# Fitting an antibody to a SUKH-3 domain

A surface that mixes oily side chains with acids and histidines poses an awkward chemical problem: a binder has to cover the nonpolar parts without leaving the polar ones buried and unpaired. This site on a Streptomyces SUKH-3 domain-containing protein is such a surface, and the binder was an antibody Fv. All structures and binding effects here were computed, not measured, and could be mistaken.

Target: MLVPPPGPFDAAVRFITTYGLLNLTHPSDPESKLITNPTGGYEGDFGEIADLSRELGKRLFRIGYDLPDAGIFVVAEDGEFYCIHHAGVHYLGSDEFEFFGNWVKGDMQSV

Starting design: VH: EVKLEESGGGLVQPGRSMKLSCVASGFTSSEYIANWVRQSPEKGLEWIAQIFNSDFNYETYYSDSVKGRFTISRDDSKSSVYLQMKNLRSEDMGIYYCTWPRRAGINWGQGTSVTVSS VL: DVVMTQTPLSLPVSLGDQASISCRSSQSLIGIYGTTELHWYLQKPGQSPKLLIHRASHRASGVPDRFSGSGSGTDFTLKISRVEAEDLGVYFCSQTTKYPHTFGGGTKLELK

Predicted structure:
């Protein structure tokens, strides 16, 4: 199993070119924000992303985070979305519609 | 071994400024969110400010009692967190601790005492 | 702000007793990731607070298993199965789910 260097694959490129650099306020919690920023955290969280990549057998790319809960969001090469959080890893859907929707609803499956 | 050392406190007159420092060692502090919390006999434990790490673009949050007067910052190359306090008031007196709530097993340091007296 | 209410304010015990301390929040502490950011601390005289339990039920490193935390939503309990002299002091709960983060007023565990 290879742990690839951080570089965009097609699913990551499509997400970032469409939704990059947004700051989205949660509709029910004005303190909660989802930020689509791939440039932060590469230096500091490579190990956690690499560990998850090995466990899943898929390449992962960081696409953003939320605040204040501090989840780090990644997309896999197959288009699936995950969150790395201090309390565990969560699955957030198989496309961007499910990703955003599940974040809003709080419907996250522990991995 | 994990160690936290707060410093920079002391006696200060109302309206003046003071900068607190916290040096962390024994863990990779740059991976974690940092806070300042103060303790006084009259108000007990109070959360003051929070700074996220680089993963979250160093975002900061403040309690209303200090917003506009206090600034939290960090220098990850020195494993340090700071609290710049301006326009100090008697209500700001207490023992100030830096805390790392998402790193389980980190005990608080001894804190640094701030006395505001005219 | 989320108000954290602890009961009792003072809990007199004999060594070896079981002790139970309650913390109630004015709002649910369940975050969007399903985690509860409710934490318990012990402050012994002349010392800084020390973390006992994080996220309602997870013991911090080095904390004896006679300490346990439970609860969800708004009602939380810290239990000590057999109180030892080193457990005496003031216990605080705190929440970090909502800004501002807030602390309970404390429960003093003391000898009868």

Numbering runs sequentially along each chain. Antibody residues are marked VH or VL, and unmarked residues belong to the target. Each mutant was made from the best design so far.

## VL I32→P, Y33→D and R55→W

In CDR-L1, VL I32 lay against the target's D69, W103 and M108. VL Y33 nestled among D66, D69, G71, C83, H85, H90 and M108, with a hydrogen bond to D66 and a backbone hydrogen bond to H90. In CDR-L2, VL R55 touched A87.

With these mutations, predicted affinity fell sharply, and the starting design stayed. No reliable pose emerged. An aspartate near D66 and D69 may have been repelled, though any of the mutations could have contributed.

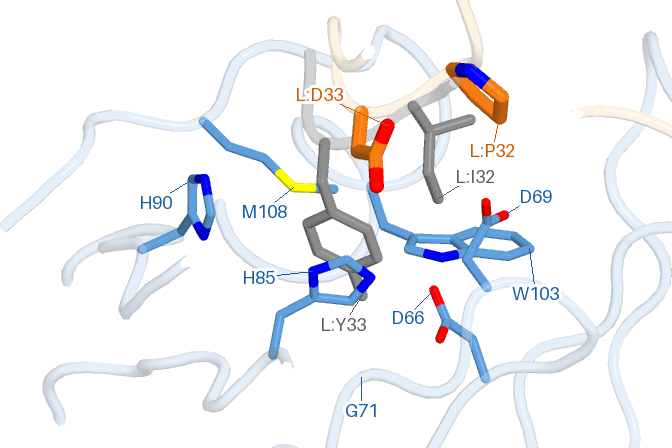
VL Y33→D and I32→P are overlaid on the earlier pose near D66, D69 and W103, with old side chains gray, new ones orange and target residues blue. Dashes in these pictures mark polar contacts in a single prediction; some don't hold up in repeat predictions, and the text doesn't count them.

## VH F52→Y

VH F52, in CDR-H2, rested on L67, P68 and A70. In predicted binding, tyrosine was a large step backward from the starting design. The mutant could not be placed with confidence. Tyrosine adds only a hydroxyl, so this nonpolar patch may offer that group neither room nor a partner.

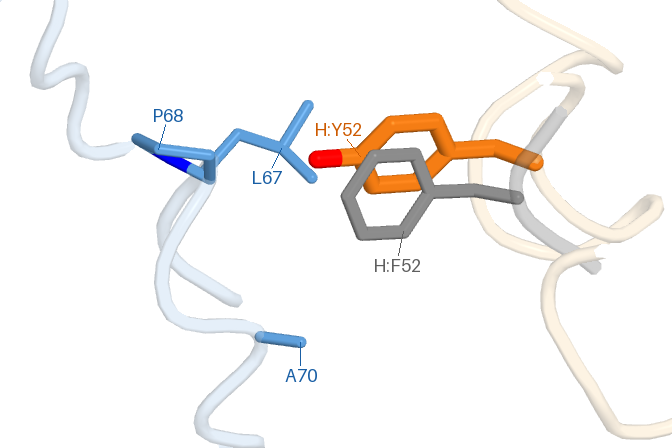
VH F52→Y is overlaid on the earlier pose beside L67, P68 and A70.

## VL I32→R

VL I32 covered D69, W103 and M108 with a purely hydrocarbon side chain. According to the model, arginine increased binding, and this became the best design so far.

VL R32 kept those contacts and added a salt bridge to D69, plus hydrogen bonds to S32 and the W103 backbone. Its long stem probably stood in for isoleucine while its charged tip satisfied polar neighbors.

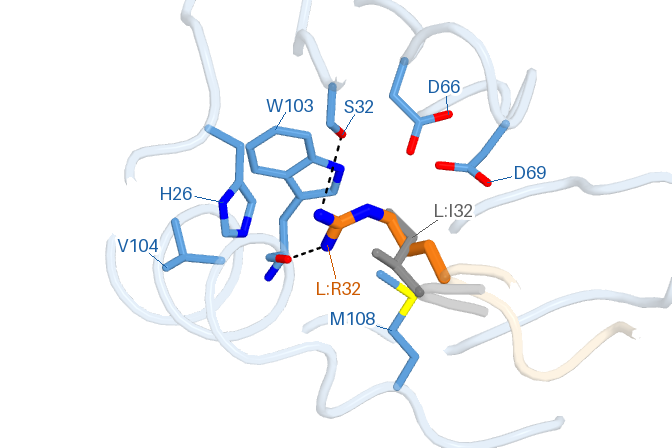
VL I32→R is shown with S32, D69, W103 and M108.

## VH E31→L and F52→L

VH E31, in CDR-H1, had no lasting target contact, while VH F52 lay on L67 and A70. With both changed to leucine, predicted affinity dropped steeply, and the pair was discarded. The pose was too uncertain to read. Losing the flat aromatic ring is a plausible cause, but it was not tested alone.

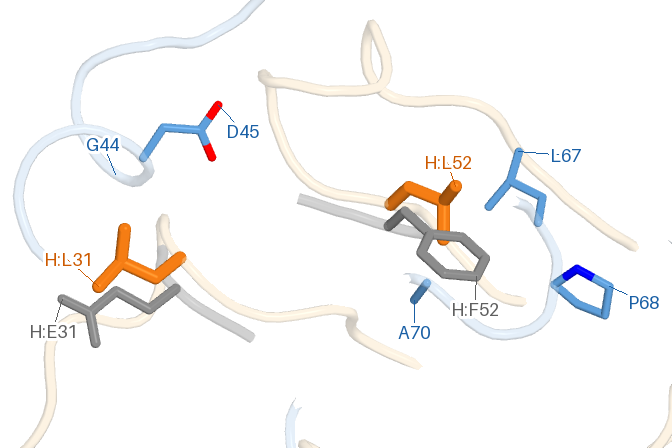
VH F52→L and E31→L are overlaid on the earlier pose near G44, D45, L67 and A70.

## VH R103→K and VL T35→D

VH R103, in CDR-H3, made no consistent contact, and VL T35 touched A87. For predicted binding, the pair was an improvement, and both were carried forward.

VH K103 remained unengaged and VL D35 still touched A87. Elsewhere, VH R102 lost its hydrogen bond to the D69 backbone, and VL R32 left M108. These contacts do not explain the gain.

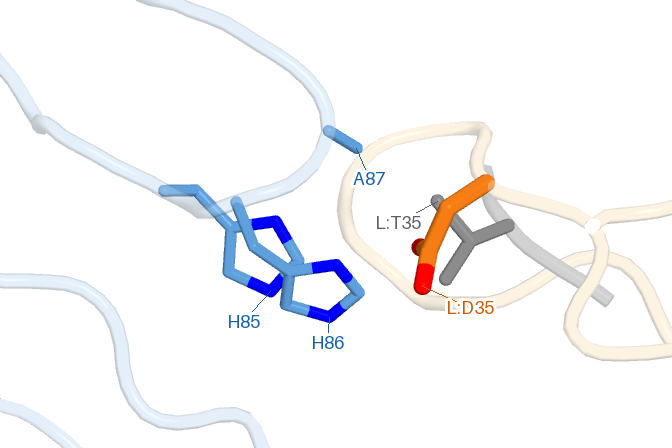
VL T35→D is shown beside H85, H86 and A87.

## VH D55→N with VL Y33→D and D35→N

VH D55 sat against G44 and the like-charged D45, with a backbone hydrogen bond to R62. VL Y33 filled its pocket by D66, and VL D35 touched A87.

The model had binding decreasing greatly, and nothing was kept. No dependable pose resulted. Any relief of repulsion at D45 may have been outweighed by replacing the tyrosine with an acid.

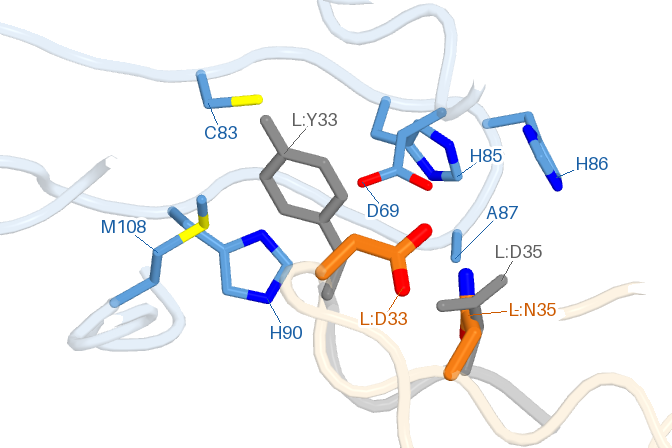
VL Y33→D and D35→N appear with D69, H85, A87 and H90.

## VH E31→L and N57→E

VH E31 had no regular partner, and VH N57, in CDR-H2, only grazed Y65. After these mutations, predicted affinity held about steady, so neither was adopted.

VH E57 packed against Y65 and hydrogen-bonded to it and to N37, while VH L31 brushed E43 and G44. The new bonds may only have repaid the cost of stripping water from a carboxylate.

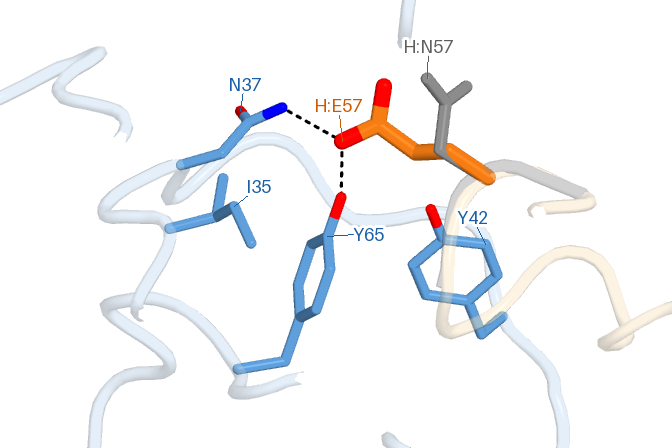
VH N57→E is shown with I35, N37, Y42 and Y65.

## VL Y33→L

VL Y33 combined broad ring packing with its hydrogen bond to D66. In modelled binding, leucine was a step backward and was dropped.

It retained C83, H85, M108 and the backbone bond to H90, but no longer reached D66, D69 or G71. Neighboring VL R32 traded D69 for H26. The pocket seems to reward tyrosine's length and polar tip as well as its oiliness.

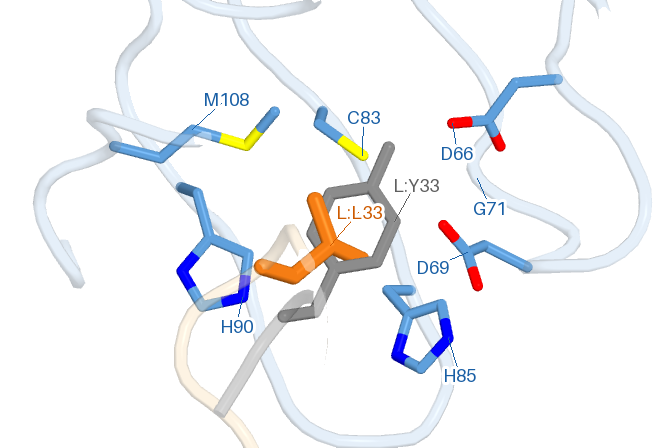
VL Y33→L is shown among D66, D69, C83, H85 and M108.

## VH F52→L and F56→I

VH F52 covered L67, P68 and A70, and VH F56 covered Y65, L67, A70 and I72. According to the model, replacing both rings weakened binding severely, so the phenylalanines stayed.

The antibody shifted: VH L52 had no stable contact, VH I56 moved to N23 and K33, and VH R102 stopped packing against H86. The rings together probably held the loop in register.

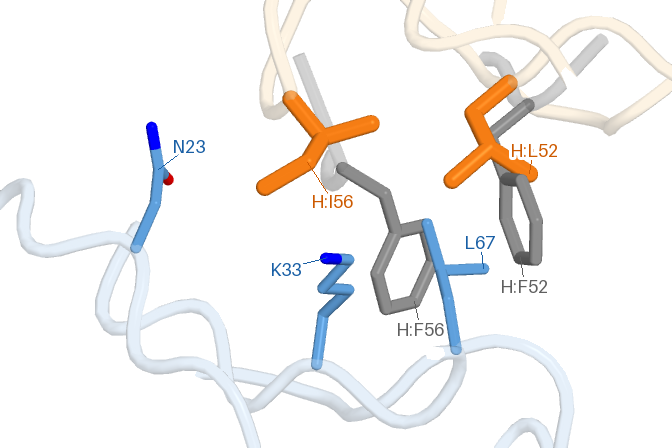
VH F56→I and F52→L appear near N23, K33 and L67, with the old binder overlaid on the new pose.

## VH I106→E and VL D35→T

VH I106, in CDR-H3, had no persistent contact, and VL D35 lay on A87. With this pair, predicted affinity fell, and neither was kept.

VH E106 found no partner and VL T35 still touched A87, but VH F52 lost A70 and VH R102 lost its packing on H86. Either the restored threonine or the new charge could have unsettled the loops.

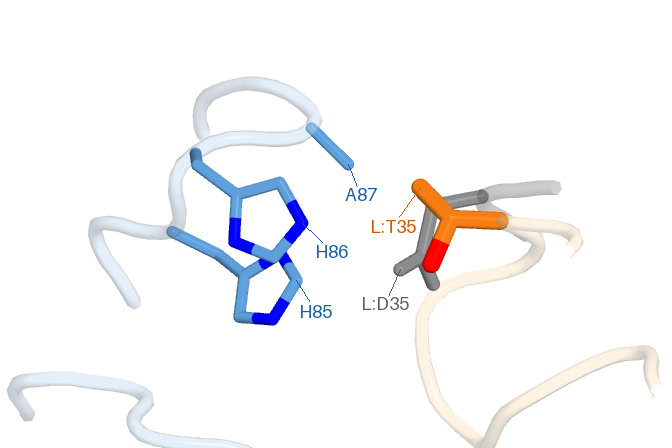
VL D35→T is shown beside H85, H86 and A87.

## VH N57→Q with VL Y33→R and Y99→G

VH N57 skimmed Y65, VL Y33 occupied its pocket, and VL Y99, in CDR-L3, leaned on P68. In predicted binding, the trio was a major setback and was discarded.

VL R33 formed salt bridges with D66 and D69, and VH Q57 packed against Y65. However, VL R33 missed G71 and C83, VL G99 left P68, and VL R32 lost D69. The new charge pairs apparently could not make up for lost packing.

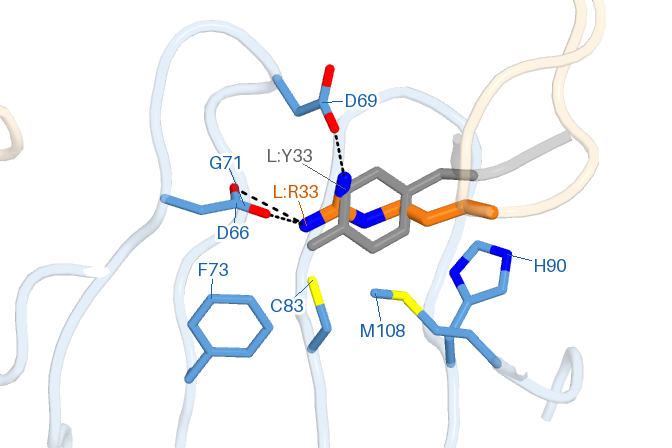
VL Y33→R is shown with D66, D69, G71, C83 and H90.

## VL R32→I, D35→T and Y99→R

VL R32 touched D69 and W103 and bonded to the W103 backbone. VL D35 met A87, and VL Y99 met P68. The model showed a large decrease in binding, and the mutant was set aside.

VL I32 touched D69 and M108 but lost W103, while the other two positions kept their partners. VH F52 also slipped off A70. Undoing two previously adopted mutations likely contributed, though VL R99 may share the blame.

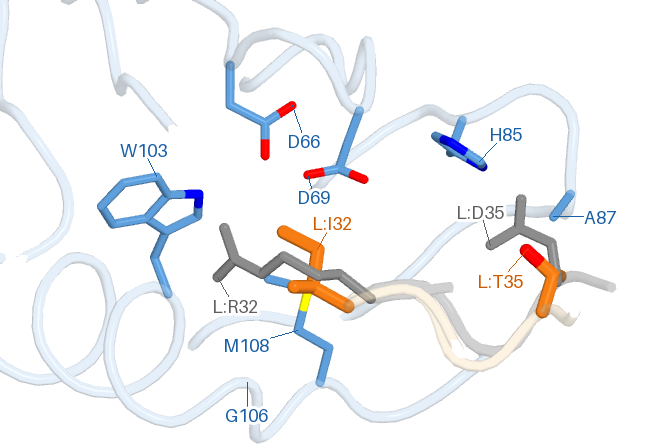
VL R32→I and D35→T appear with D69, A87, W103 and M108.

## VL Y33→N and D35→M

VL Y33 spanned the pocket from D66 to M108, with VL D35 nearby on A87. Once both were mutated, predicted affinity plunged, and neither was retained.

VL M35 reached H85, A87 and H90, but VL N33 kept only M108, and VL R32 again left D69. Extra packing at the rim seemingly could not replace a filled pocket.

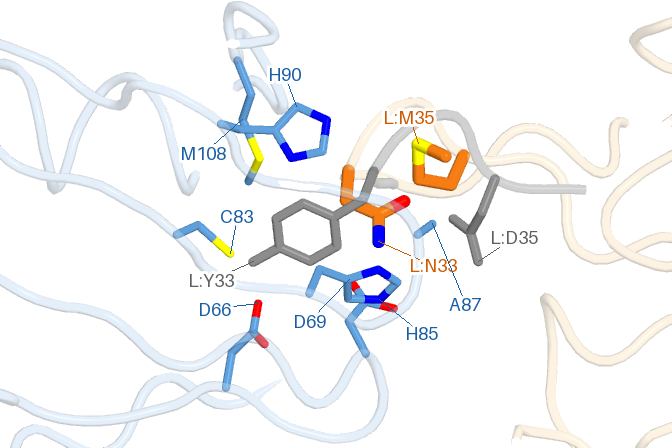
VL Y33→N and D35→M are shown with D66, H85, A87, H90 and M108.

## VH I33→F and N57→E with VL Y99→H

VH I33, in CDR-H1, had no settled contact, VH N57 lightly touched Y65, and VL Y99 rested on P68. In predicted binding, this set improved on the best design so far, and all three were carried forward.

VH F33 reached A70, VH E57 hydrogen-bonded to N37 and Y65, and VL H99 kept P68. VH R102 regained the D69 backbone, and VL R32 regained M108. VH E57 had made the same bonds in an earlier, neutral mutant, so the other mutations may have mattered, but none was isolated.

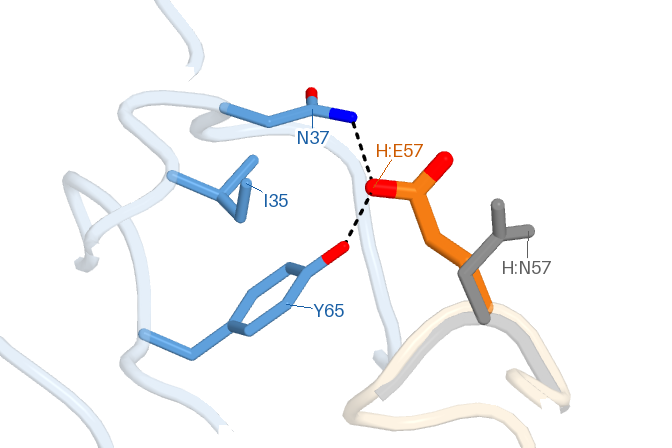
VH N57→E is shown with I35, N37 and Y65.

## VH E59→L and VL Y33→N

VH E59, in CDR-H2, formed a salt bridge with K33 and touched L67, while VL Y33 still bonded to D66 in its pocket. According to the model, the mutations greatly reduced binding, and both were dropped.

VH L59 kept L67 without the salt bridge, and VL N33 again held only M108. The emptied pocket probably hurt, perhaps compounded by the lost charge pair.

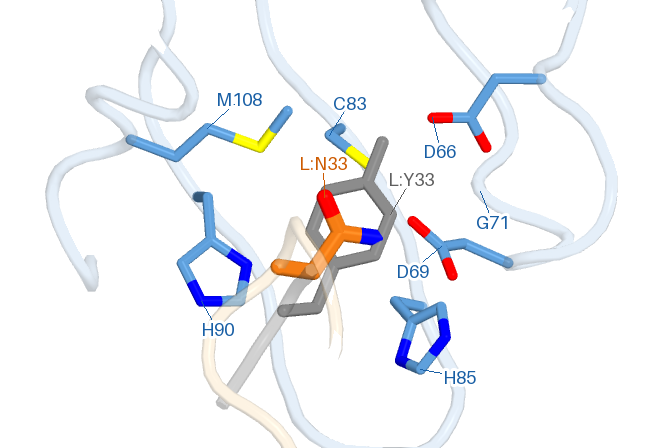
VL Y33→N is shown among D66, D69, H85, H90 and M108.

## VH D55→S and P101→T

VH D55 lay near the acidic D45, and VH P101, in CDR-H3, had no sustained contact. With these mutations, predicted affinity stayed about level, and the best design so far stood.

VH S55 hydrogen-bonded to D45 and kept the backbone bond to R62, while VH T101 stayed unengaged. VH K103 gained a salt bridge to E48, but VH R102 lost its hydrogen bonds to D69 and H86, and VH F52 lost A70. Gains and losses may have cancelled.

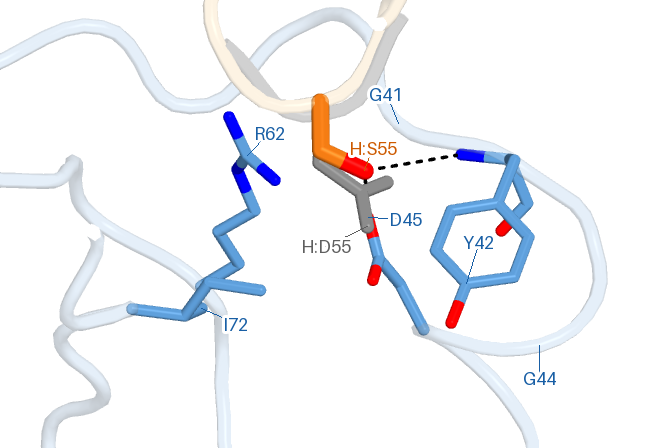
VH D55→S is shown with G44, D45 and R62.

## The resulting design

The best design overall carried VH I33→F, N57→E and R103→K with VL I32→R, T35→D and Y99→H. It was predicted to bind far better than the start, with a confidently modelled interface.

Final design: VH: EVKLEESGGGLVQPGRSMKLSCVASGFTSSEYFANWVRQSPEKGLEWIAQIFNSDFEYETYYSDSVKGRFTISRDDSKSSVYLQMKNLRSEDMGIYYCTWPRKAGINWGQGTSVTVSS VL: DVVMTQTPLSLPVSLGDQASISCRSSQSLIGRYGDTELHWYLQKPGQSPKLLIHRASHRASGVPDRFSGSGSGTDFTLKISRVEAEDLGVYFCSQTTKHPHTFGGGTKLELK

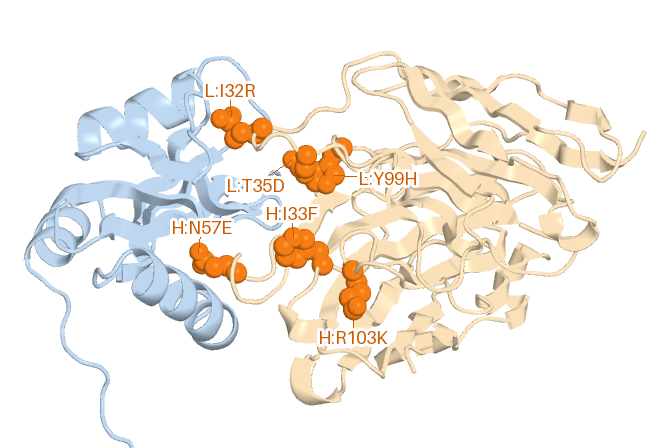
The whole final complex shows the target in pale blue and the binder in pale orange, with side chains that differ from the start as orange spheres.

## What this target wants

The predictions favor tyrosine at VL 33, filling the pocket by C83, H85 and H90 while bonding to D66. Beside it, they favor arginine at VL 32, which offers packing and polar contacts around D69 and W103. Over the nonpolar patch at L67 and A70, they favor phenylalanines at VH 52 and 56.

Polar contacts surrounded these anchors in the model: VH E57 with N37 and Y65, VH E59 with K33, and VH R102 and VL E37 with H86. VH F33, VH E57, VH K103, VL D35 and VL H99 were favored only in combinations, so their individual worth remains uncertain.

The predictions argue against shrinking or charging VL 33, adding a hydroxyl at VH 52, or swapping the CDR-H2 rings for branched side chains. They also caution against giving up aromatic packing for a new salt bridge.